# Nanobody variants against the molybdopterin-guanine dinucleotide biosynthesis adapter protein

The target is the molybdopterin-guanine dinucleotide biosynthesis adapter protein, or possibly one domain of it. The site is a strand and a helix near its C-terminus, with the loops beside them.

Target: MVKVLQVVGYKKSGKTTTMNQIIKQLKSLNYHVAVVKHHGEIGGQEIDIPQSRDHITYIESGADESIVQGYQYIHKLRRNAALELEMIINEEVTCKDIVLVEGYKAARYDKIVLYNNEEDKQTLSQLSNIVLMVDTSVDSEAVIYEFIQSWVGDTRETF

Starting nanobody: EVQLVESGGGVVQPGGSLRLSCAASGFTISRYAMYWYRQAAGIERELIAAIPIRGSIKYVDSVKGRFTISRDNSENTMYLQMNSLRAEDTGLYYCATLALNSNGIYQLYWGQGTLVTVSS

Every structure and outcome here is a prediction, and none rests on a binding measurement. Numbering is sequential along each chain and follows no antibody scheme. Residues named below with numbers up to 120 are the binder's, and those with higher numbers are the target's.

At the start, the binder's CDR3 lies along the target strand, where Y106 makes backbone hydrogen bonds with V131 and M133. Side chains from all three CDRs meet the helix between A142 and F147, and framework residues cover the loop at V138 and D139. Each variant is made from, and compared with, the incumbent, meaning the best design so far.

## Q107E

Q107 in CDR3 only grazes the target's M133. Changing it to glutamate is computed to be favorable, and the variant becomes the incumbent. E107 forms a salt bridge with the target's K121. Glutamine and glutamate are nearly the same size, so the new charge is the likely source of the gain.

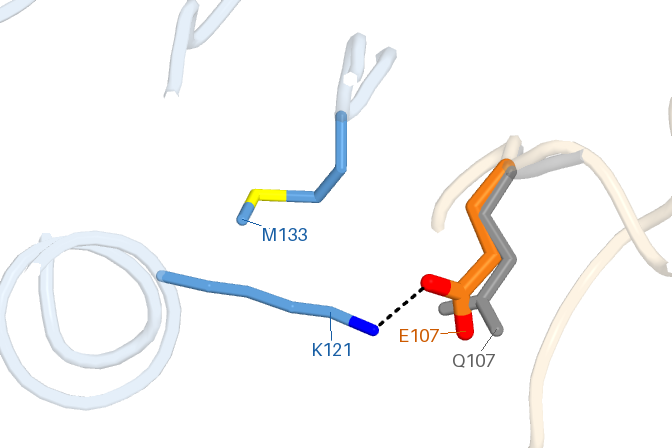
Q107E beside target K121 and M133, with the old side chain in gray, the new one in orange and target residues in blue. Each close-up shows one of several predicted models, with close polar atoms joined by dashes; the text goes by what most predictions agree on, which may be fewer bonds.

## P52F

Phenylalanine replaces P52 in CDR2, which has only marginal contact with the target's E146. The result is a predicted gain, and F52 is carried forward. Its ring lies against A142, Y145 and E146 on the helix and, in this model, reaches F159. It probably buries surface that the compact proline leaves open.

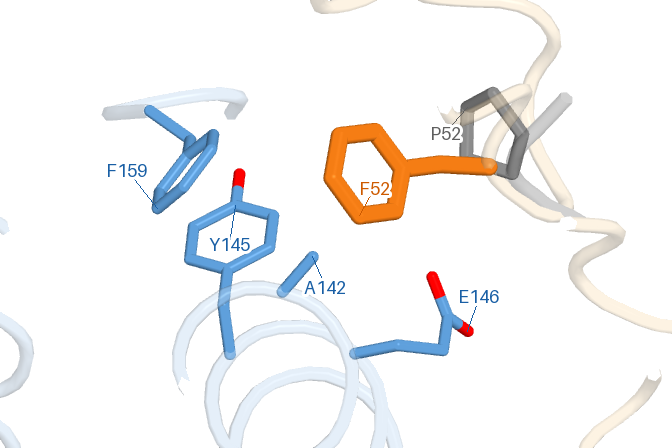
P52F with target A142, Y145, E146 and F159.

## F52L

This variant puts leucine in place of F52, the ring that covers the target's A142, Y145, E146 and F159. It is inferior by the score, so phenylalanine stays. L52 still meets Y145 and E146 but misses the other two. Hydrophobic character alone seems insufficient, as a broad, flat ring spans more of this helix face than a branched chain.

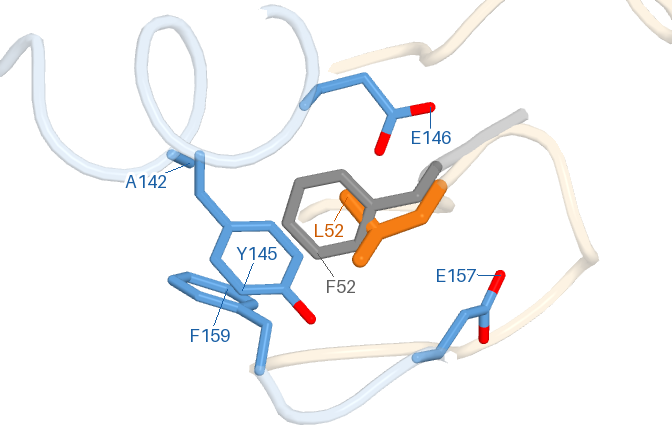
F52L with target A142, Y145, E146, E157 and F159.

## I53Y, R54W and E107D

Two CDR2 residues become aromatic, and E107 in CDR3 is shortened to aspartate. In the incumbent, I53 rests on the target's E146 and hydrogen-bonds to it through the backbone, R54 lies against T155, and E107 pairs with K121.

The predicted loss is large, and the incumbent stands. The variant cannot be placed reliably on the target, so no contacts explain the result. The bulky rings may crowd CDR2, or aspartate may fall short of K121, but the changes cannot be judged separately.

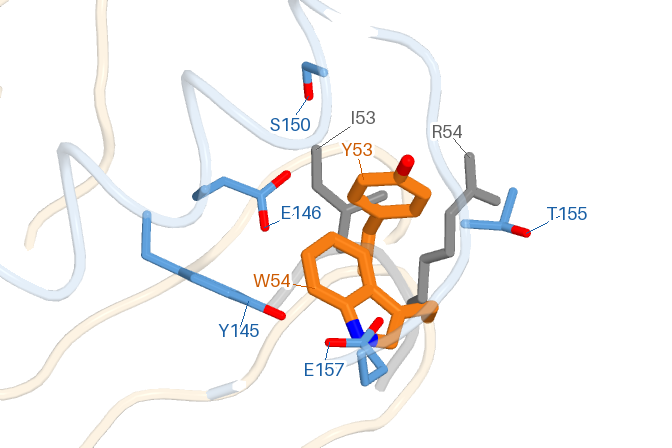
I53Y and R54W laid onto the incumbent's pose, with target Y145, E146, S150, T155 and E157.

## Y35F, I53S and R54N

Y35 in CDR1, which sits on the target's A142 and V143, loses its hydroxyl. In CDR2, serine replaces I53 at E146, and asparagine replaces R54 at T155. Together the changes are predicted to stabilize the complex, and all three enter the incumbent.

F35 keeps both of its nonpolar partners. S53 retains the backbone hydrogen bond to E146 and adds another from its side chain, while N54 leaves T155 and just brushes Q149. A small hydrogen-bond donor plausibly suits the carboxylate, as a plain ring suits alanine and valine, but no single change can take the credit.

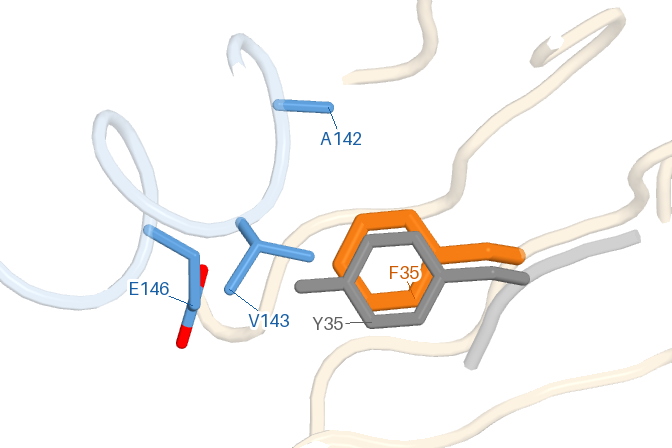
Y35F with target A142, V143 and E146.

## F52E

F52, which now contacts the target's A142, Y145 and E146, is changed to glutamate. The change is computed to be unfavorable and is dropped. E52 keeps contact with Y145 but brings a negative charge close to E146, and framework Y37 loses touch with V138. Charge repulsion and reduced coverage of the helix probably both contribute.

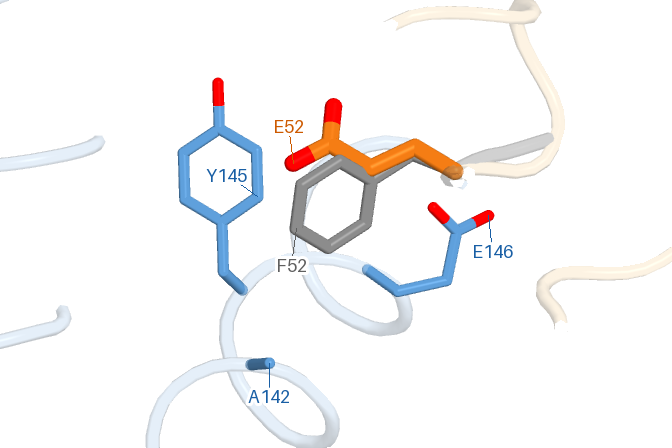
F52E with target A142, Y145 and E146.

## F35Y, F52L and I105L

F35, on the target's A142 and V143, returns to tyrosine. Leucine replaces both F52, on A142, Y145 and E146, and I105 of CDR3, on I130 and L132. By the score this variant is far inferior, and it is set aside.

Y35 keeps the same partners, L52 holds only Y145, and L105 adds V131. Elsewhere, Y37 loses both V138 and its hydrogen bond to the D139 backbone, and Y106 comes off L132. Hydrogen bonds appear from N54 to Y145 and between the L100 and F159 backbones, along with a salt bridge from K58 to E141, yet these evidently do not compensate. F52L is unfavorable alone and likely explains part of the loss.

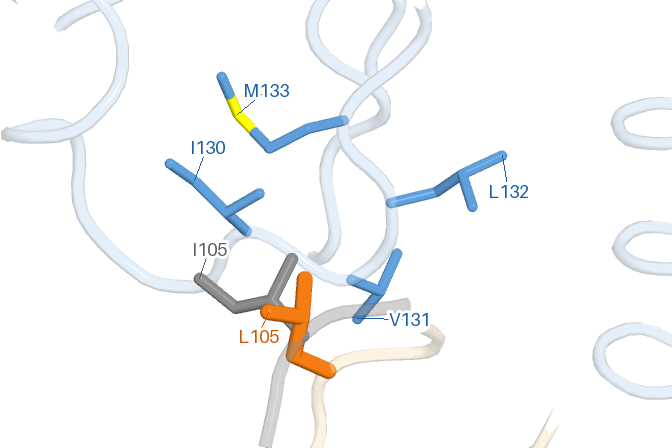
I105L with target I130, V131, L132 and M133.

## R31K

R31 in CDR1, which has no steady partner on the target, becomes lysine. The prediction is essentially unchanged, and the incumbent keeps arginine. K31 finds no partner either, while contact with the target's V138 passes from Y37 to R45 in the framework. Exchanging one positive residue for another outside the interface would be expected to matter little.

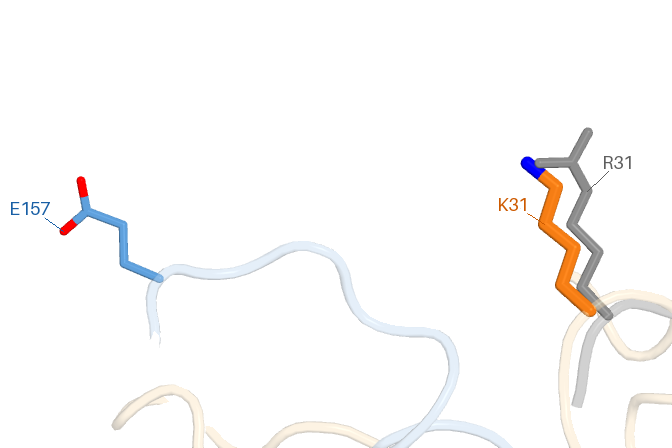
R31K with target E157.

## I105V

Valine trims one carbon from I105, which lies against the target's I130 and L132. The change is computed to be neutral and is not retained. V105 reaches both residues, which suggests that a smaller beta-branched side chain is enough for this nonpolar patch.

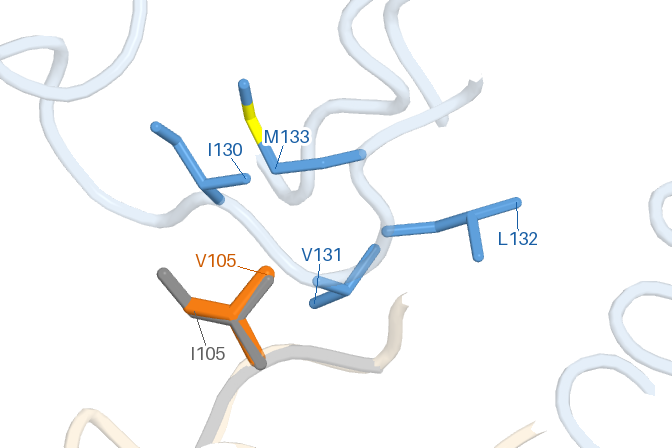
I105V with target I130, V131, L132 and M133.

## R31K, A33N and G104R

R31K is now combined with asparagine at A33 in CDR1 and arginine at G104 in CDR3. Of the old residues, only A33 has a consistent contact, with the target's E146. The combination is predicted to destabilize the complex greatly, and none of it is kept.

The binder shifts on the target: F35 loses A142, and F52 loses A142 and Y145. N33 merely skims E146, R104 skims I130, and K31 remains free. Since R31K alone is neutral, the likelier cause is added bulk at position 33, position 104 or both.

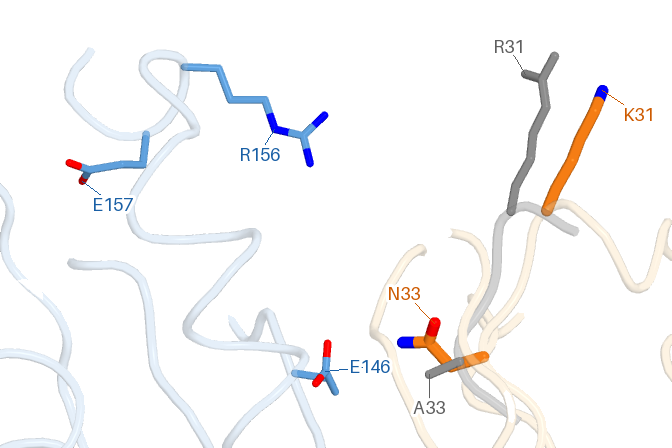
A33N and R31K with target E146, R156 and E157.

## G26A

This change adds a methyl group to G26, a CDR1 residue with no lasting target contact. Neither a gain nor a loss is predicted, so glycine stays. A26 also makes no regular contact, which probably explains the result. Framework R45 picks up the target's V138, to no evident benefit.

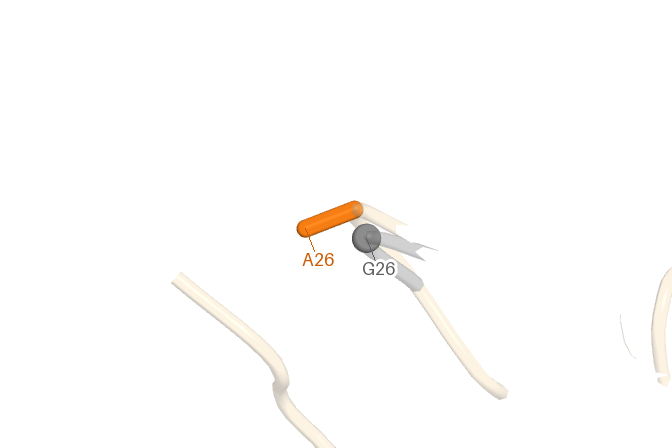
G26A, with no target residue near enough to be drawn.

## F27Y

F27, another CDR1 residue without a regular target partner, becomes tyrosine. The variant is level with the incumbent by the score and does not replace it. The added hydroxyl appears to find nothing to hold on the target, and Y37 loses V138 at no apparent cost.

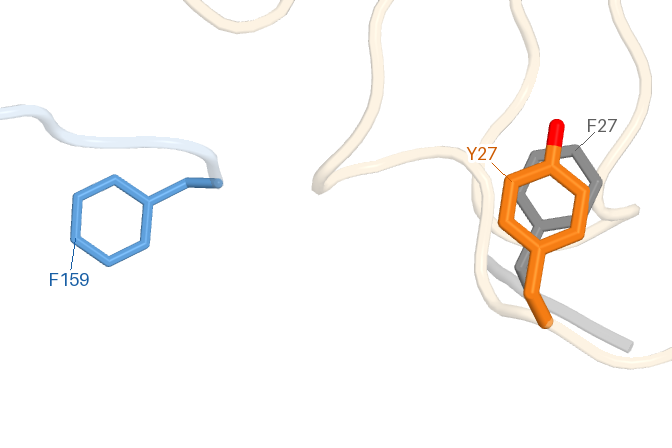
F27Y with target F159.

## F35Y, I105A and E107Q

Tyrosine replaces F35 at the target's A142 and V143, alanine replaces I105 at I130 and L132, and glutamine replaces E107 at K121. The set is computed to be strongly unfavorable, leaving the incumbent in place.

No dependable pose emerges from which to read contacts. E107Q undoes an earlier gain by removing the charge that pairs with K121, and alanine may be too short for the patch that valine still reaches. The share of each change is unknown.

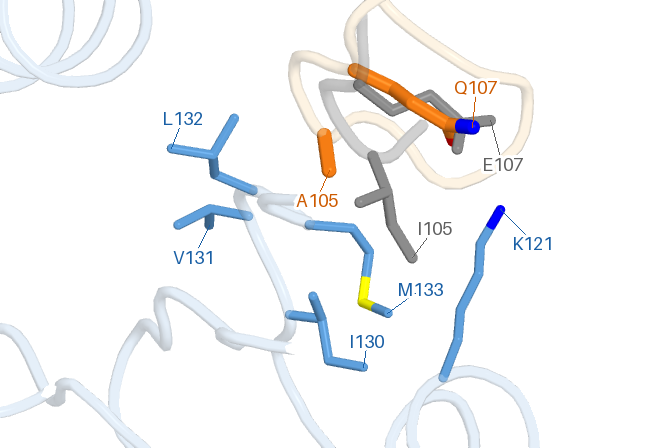
I105A and E107Q laid onto the incumbent's pose, with target K121, I130, V131, L132 and M133.

## F52W, I105Y and L108W

Three hydrophobic residues give way to larger aromatics: F52 on the target's A142, Y145 and E146, I105 on I130 and L132, and L108 of CDR3 on V143. A large predicted loss follows, and the variant is discarded. Its placement is too uncertain to assign contacts. Overfilling the interface is a plausible reason, though no one ring can be blamed.

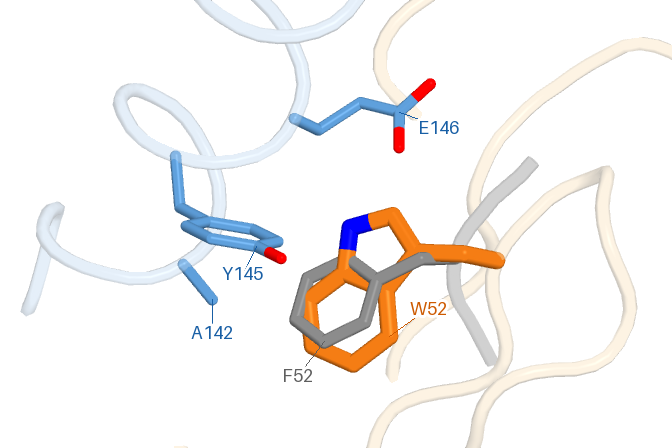
F52W laid onto the incumbent's pose, with target A142, Y145 and E146.

## L108Q

Polar glutamine replaces L108, which leans on the target's V143. The predicted stability of the complex is about the same, and leucine stays. Q108 still touches V143 and adds a hydrogen bond to the backbone of D135, while Y37 loses V138. The new bond may only repay the cost of taking an amide out of water.

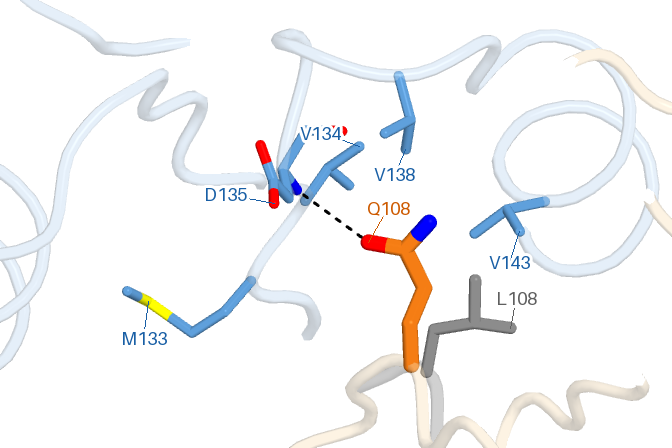
L108Q with target M133, V134, D135, V138 and V143.

## Y35F, P52F, I53S, R54N and Q107E together

The best design overall carries these five changes and is far superior to the starting nanobody by the score. Its interface is predicted with confidence.

Final nanobody: EVQLVESGGGVVQPGGSLRLSCAASGFTISRYAMFWYRQAAGIERELIAAIFSNGSIKYVDSVKGRFTISRDNSENTMYLQMNSLRAEDTGLYYCATLALNSNGIYELYWGQGTLVTVSS

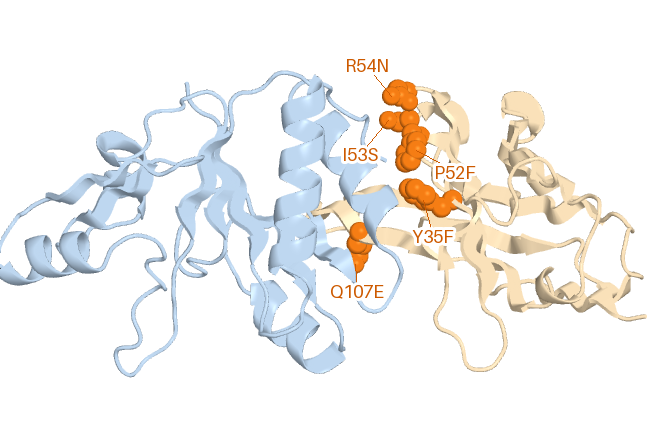
The whole final complex, with the target in pale blue, the binder in pale orange and the side chains that differ from the start as orange spheres.

## What the target wants from a binder

On the target helix, the predictions favor phenylalanine at binder position 52, across A142, Y145 and E146. They also favor F35, S53 and N54 as a set, which puts a nonpolar ring on A142 and V143 and a small hydrogen-bond donor at E146. A compact A33 completes this face, along with L98, which is never varied.

Along the strand, they favor glutamate at 107 to pair with the target's K121. Isoleucine and valine serve about equally at 105 against I130 and L132, as do leucine and glutamine at 108 against V143 of the helix. The binder's Y106 pairs with the strand backbone, and Y37 and W110 cover the loop at V138 and D139, though no variant tests these three.

The predictions disfavor proline, leucine or glutamate at 52. More tentatively, because the evidence comes from combined changes, they argue against added bulk at 33 and 104 and against several large aromatics at once. Conservative changes at 26, 27 and 31 offer no predicted benefit.